# Mutating a nanobody against Bacteroidota shikimate kinase

The target is shikimate kinase from Bacteroidota: MASGKSWLGRNLARELGLDFYDLDAMVEEKTGKTISAIFDEEGEEKFREKEREALHSTAELDNCVIATGGGTPCFYDNMQWMNTQGITLFIDAPVELLVKRLLGNEKRPLVKGMDEQQLTRFIEEKLAERLPFYNQSHLCLQPDGHSDRHLEVLVDYLGRFI

The starting nanobody, numbered sequentially rather than by an antibody scheme: QVQLQESGGGLVQAGGSLRLSCKASGILSSFNIVTWYRQAPGKERELVALILSNGRTRTVDSVKGRFTISRDNVQNTVYLEMNNLKPEDTAVYYCNANIRNILNEYWGQGTQVTVSS

All structures and binding outcomes here come from computation, not measurement.

## N101D

What does an acidic side chain do at the binder's CDR3 position 101?

Prediction: N101D is neutral, so the starting design remains the reference, the best so far. N101 rests against target C140 and Q142, while the similarly sized aspartate keeps only C140. The Q142 contact seems dispensable.

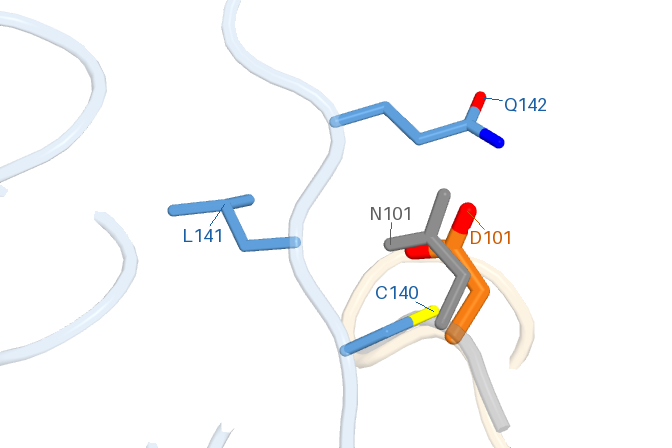
N101D beside target C140, L141 and Q142, with the old side chain gray, the new one orange and the target blue. In every panel, a dashed line is a polar contact in that particular model; a bond that most other predictions lack is treated as absent in the text.

## R100Q

Can uncharged glutamine replace arginine in CDR3?

Prediction: R100Q ranks level with the reference and is not kept. R100 touches target N135 and C140 and forms a backbone-to-backbone hydrogen bond with C140. The mutant cannot be placed reliably, so its contacts are unknown.

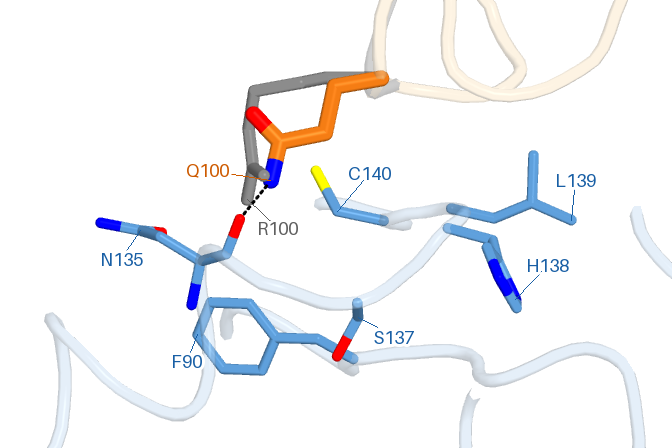
R100Q with target N135, S137, H138 and C140.

## L52F and I102M

How does phenylalanine in CDR2 combine with methionine in CDR3?

Prediction: The pair is deleterious and is discarded. In the reference, L52 lies against target H138, while I102 nestles among L139, L141, V153, L154 and Y157 and hydrogen-bonds to C140 backbone to backbone. Either new shape might fit badly, but the mutant's placement is uncertain and neither mutation can be singled out.

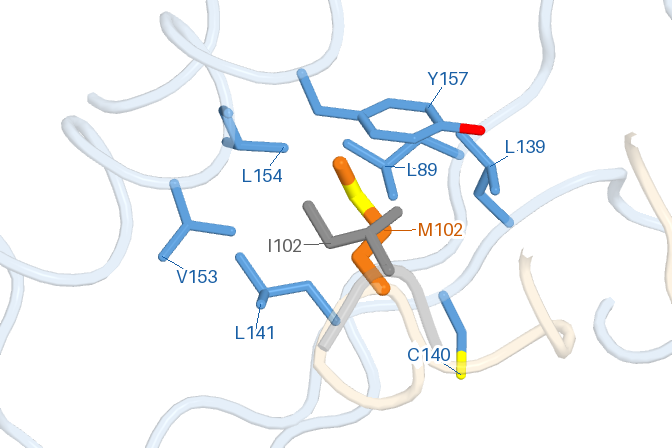
I102M with target L139, L141, V153, L154 and Y157.

## L50I and L103Y

What if two leucines change, to isoleucine in CDR2 and tyrosine in CDR3?

Prediction: This mutant ranks higher and becomes the reference. I50 meets target F161, as leucine did. Y103 keeps leucine's contacts with target L141 and V153, and also touches and hydrogen-bonds to H150. A ring tipped with a hydroxyl plausibly suits this partly polar patch, though the gain belongs to the pair.

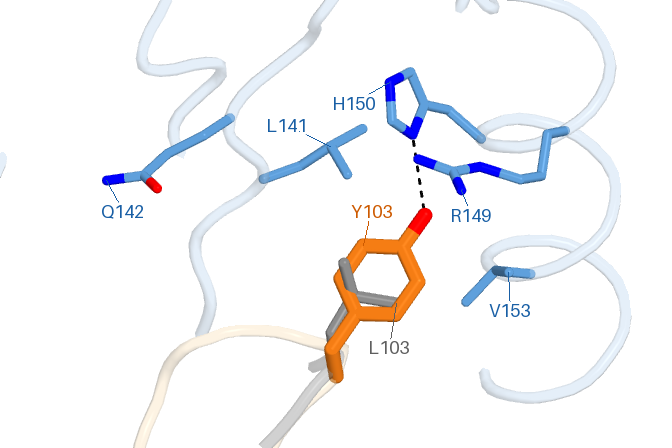
L103Y with target L141, H150 and V153.

## N101Y

Is there room for an aromatic ring at CDR3 position 101?

Prediction: N101Y gives a loss and is dropped. N101 now touches only target C140. With no dependable model of the mutant complex, the cause is unclear.

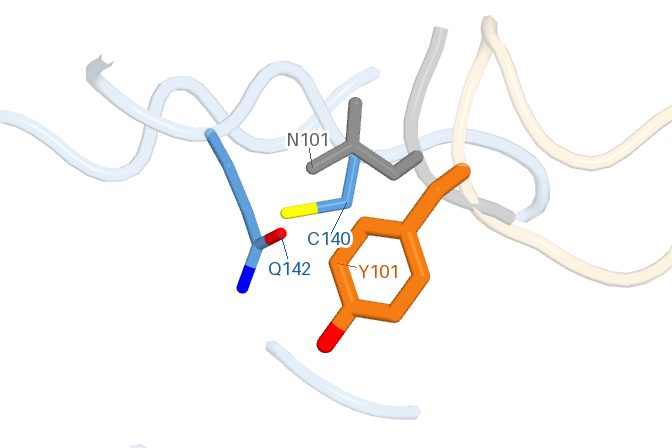
N101Y beside target C140 and Q142.

## I50F

How does a larger hydrophobic residue fare at CDR2 position 50?

Prediction: The modelled interaction gets stronger, and I50F joins the reference. Both side chains contact target F161, but phenylalanine probably covers that ring better. The binder's I33 also shifts from target H138 to F161, and its R56 lets go of Q85.

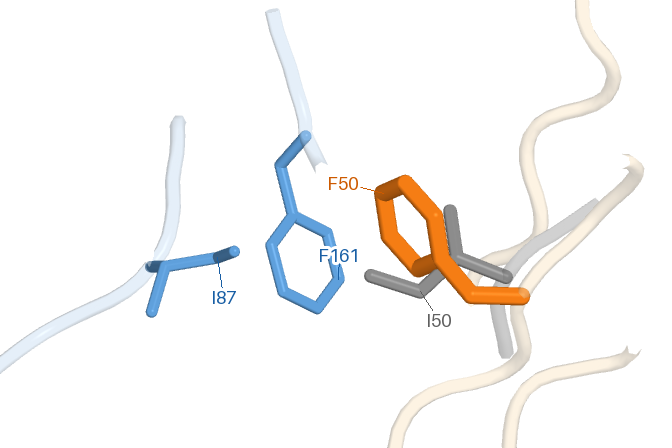
I50F with target I87 and F161.

## R56V and N101R

What follows from removing an arginine in CDR2 and adding one in CDR3?

Prediction: The ranking holds steady, and the reference stays. V56 still touches target T84 but lacks arginine's hydrogen bond to its backbone. R101 keeps C140 and adds a hydrogen bond to Q142, while the binder's Y103 loses its bond to H150. These changes may offset each other.

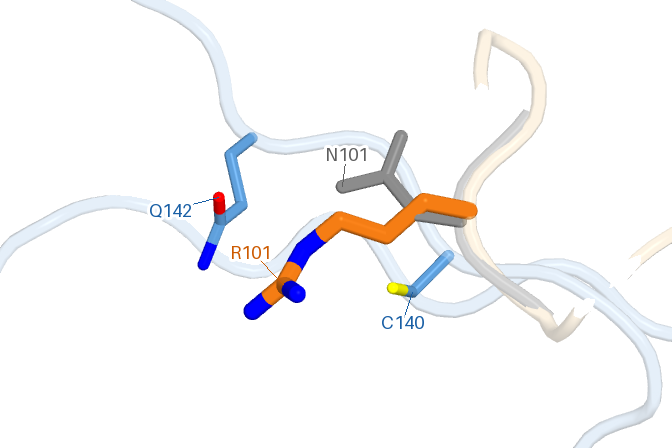
N101R beside target C140 and Q142.

## L28I

Does the branching of a CDR1 side chain matter?

Prediction: L28I makes no appreciable difference and is left out. Neither side chain contacts the target consistently, which probably explains the indifference.

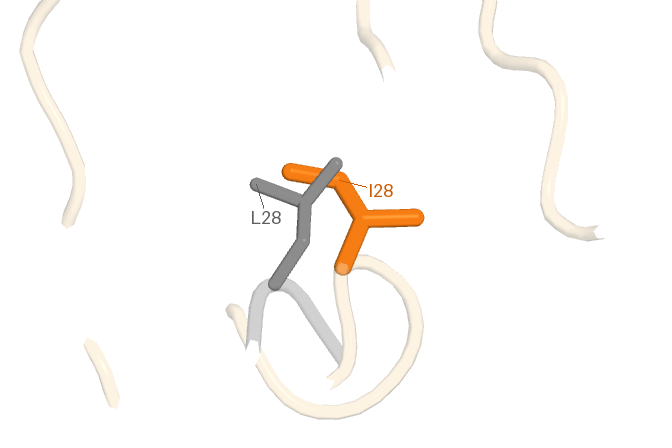
L28I, with no target residue near enough to draw.

## N54H

What does histidine do in place of a CDR2 asparagine?

Prediction: N54H is neutral and is not adopted. N54 hydrogen-bonds to the backbone of target N83, whereas histidine simply leans on that residue, apparently an even trade.

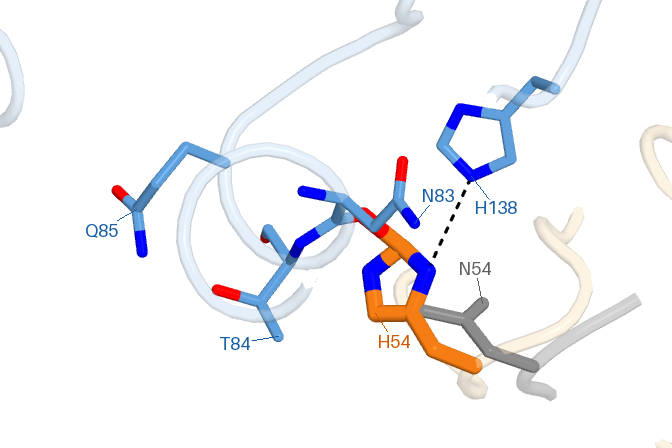
N54H with target N83, T84, Q85 and H138.

## R56V

How does valine at CDR2 position 56 fare alone?

Prediction: R56V is a gain and enters the reference. Arginine touches target T84 and hydrogen-bonds to its backbone, while valine only grazes N83 and T84. The binder's R58 also loses its bond to the F161 backbone, so the contacts do not explain the gain. Comparison with the earlier pair suggests that N101R cancelled the benefit.

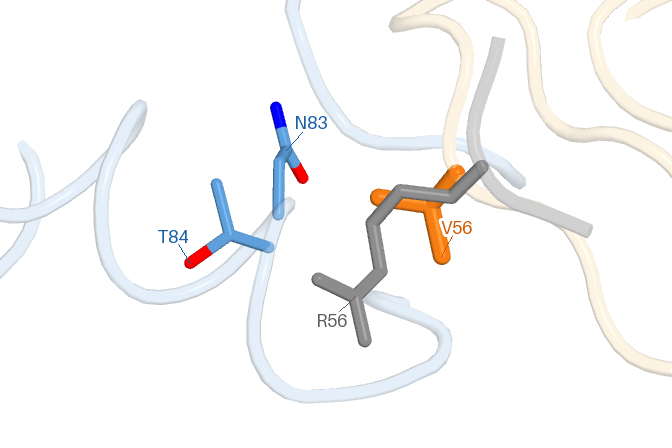
R56V beside target N83 and T84.

## E105L

What happens when a CDR3 glutamate becomes leucine?

Prediction: E105L is a far poorer binder and is rejected. Both side chains touch target Y157, but only glutamate can form the salt bridge with R160. The hydrogen bond from framework Y37 to R160 disappears too. Leaving that arginine without its polar partners is the likely cost.

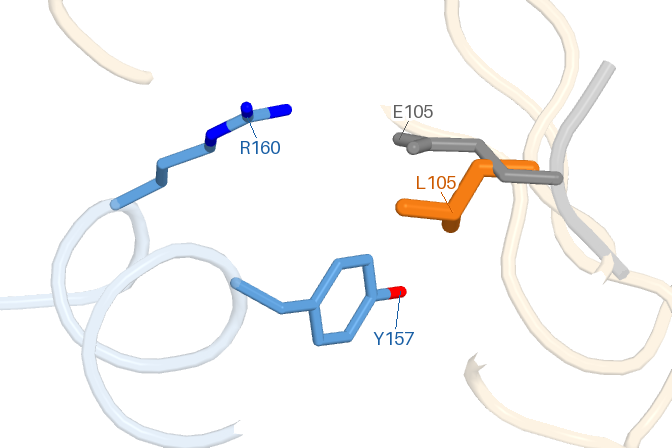
E105L with target Y157 and R160.

## N98I

How does isoleucine compare with asparagine at CDR3 position 98?

Prediction: N98I is beneficial and is carried forward. In the reference, asparagine touches only target L139, whereas isoleucine reaches Y157 as well. A nonpolar side chain probably suits this greasy surface better than an amide. The binder's I102 also picks up L139, and its N54 gains a hydrogen bond to H138.

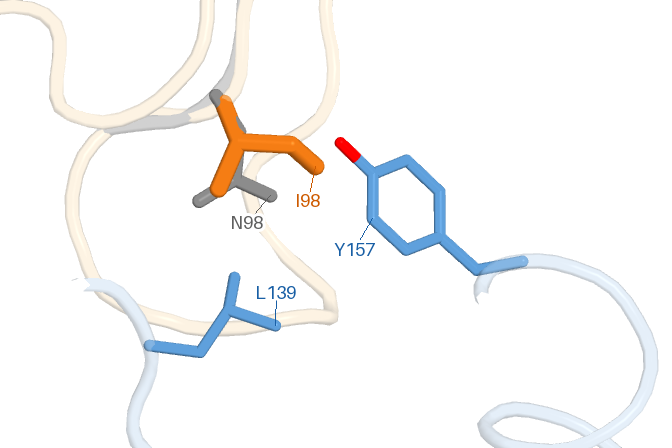
N98I with target L139 and Y157.

## G55D and N101Y

What comes of pairing aspartate in CDR2 with tyrosine in CDR3?

Prediction: The mutant ranks about the same, so neither mutation is kept. Position 55 has no lasting target contact before or after. Y101 retains target C140, adds Q142 and hydrogen-bonds to D92, but the neighbouring I102 loses L141, perhaps cancelling any benefit.

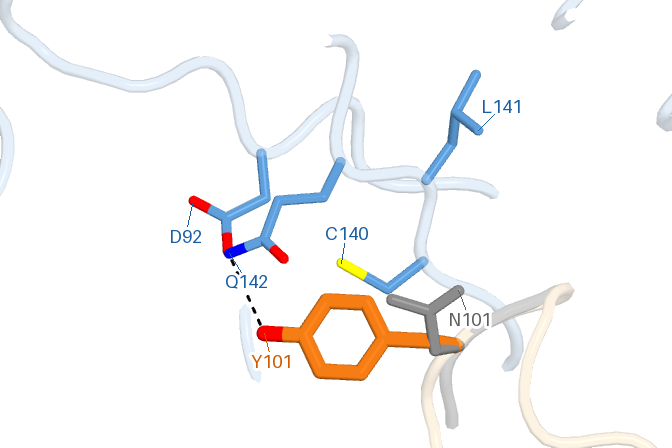
N101Y, from the double mutant, with target D92, C140, L141 and Q142.

## N101Y

What does this CDR3 tyrosine do alone in the present reference?

Prediction: The modelled interaction is essentially unchanged, and N101 stays. Tyrosine again adds target D92 and Q142 while the binder's I102 loses L141, suggesting that G55D mattered little. N101Y was deleterious before I50F, R56V and N98I, so its effect appears to depend on the surrounding sequence.

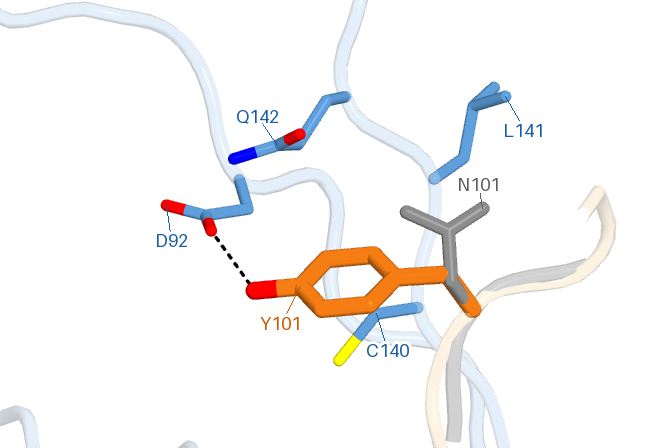
N101Y, as a single mutation, with target D92, C140, L141 and Q142.

## I98E

How does a negative charge fare at CDR3 position 98?

Prediction: I98E brings a large loss and is discarded. Glutamate keeps target L139 but loses Y157, and the binder's N54 releases N83 and H138. Isoleucine outranks both asparagine and glutamate, suggesting a site that favors nonpolar groups and penalizes a buried charge.

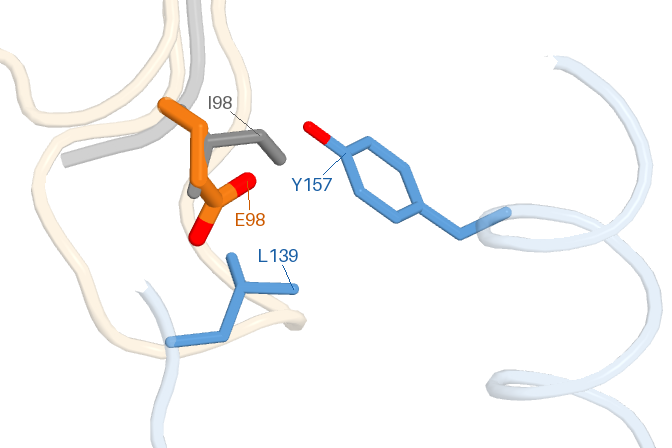
I98E with target L139 and Y157.

## Y103K

Can lysine stand in for tyrosine at CDR3 position 103?

Prediction: The modelled interaction gets weaker, so Y103 stays. Lysine touches only target V153, giving up L141 and H150, hydrogen bond included. A thin, charged chain probably covers this patch less well than a ring.

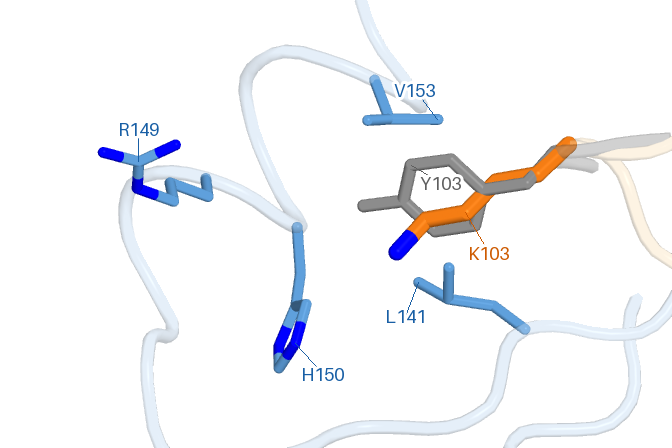
Y103K with target L141, R149, H150 and V153.

## N32R

What does a long, basic side chain do in CDR1?

Prediction: N32R is neutral and is set aside. Both residues rest on target H138, but asparagine hydrogen-bonds to its backbone, while arginine bonds to the backbones of N135 and S137. The binder's N54 also loses its bond to H138, and the exchange seems to balance out.

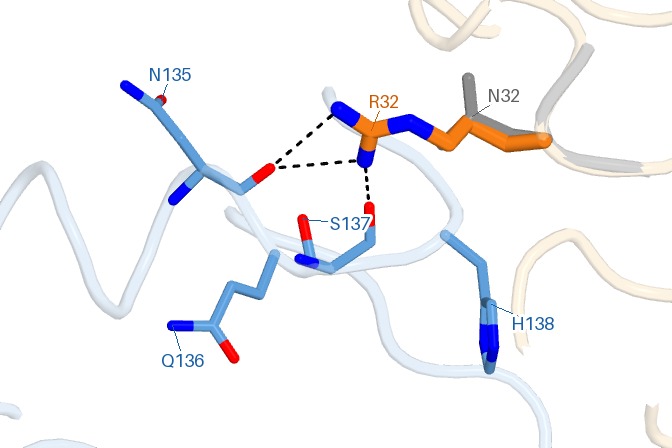
N32R with target N135, S137 and H138.

## What the target wants from a binder

The best design carries L50F, R56V, N98I and L103Y, and is a far better predicted binder than the start, with a confidently modelled interface: QVQLQESGGGLVQAGGSLRLSCKASGILSSFNIVTWYRQAPGKERELVAFILSNGVTRTVDSVKGRFTISRDNVQNTVYLEMNNLKPEDTAVYYCNAIIRNIYNEYWGQGTQVTVSS

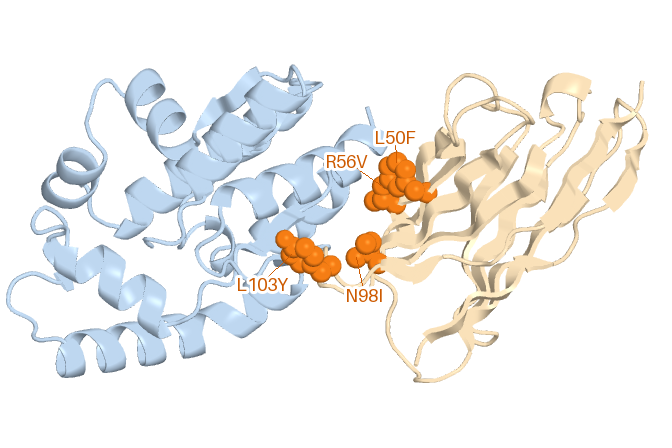
The final complex, with the target pale blue, the binder pale orange and the mutated side chains as orange spheres.

The predictions favor hydrophobic cover for the target's L139, L141, V153, L154, Y157 and F161. The binder supplies it through I33, L47 and I102, with isoleucine preferred at 98 and phenylalanine at 50. Tyrosine at 103 suits the spot where this surface meets target H150.

Polar contacts frame that core. The binder's R100 and I102 pair with the backbone of target C140, its N32 and N54 hold H138, and its E105 and Y37 engage R160. The predictions strongly favor keeping the acid at 105, and prefer valine to arginine at 56.

They disfavor glutamate at 98, leucine at 105, lysine at 103, and L52F combined with I102M. The mutations tried at 28, 32, 54, 55, 100 and 101 offer no predicted gain, even when they form new hydrogen bonds.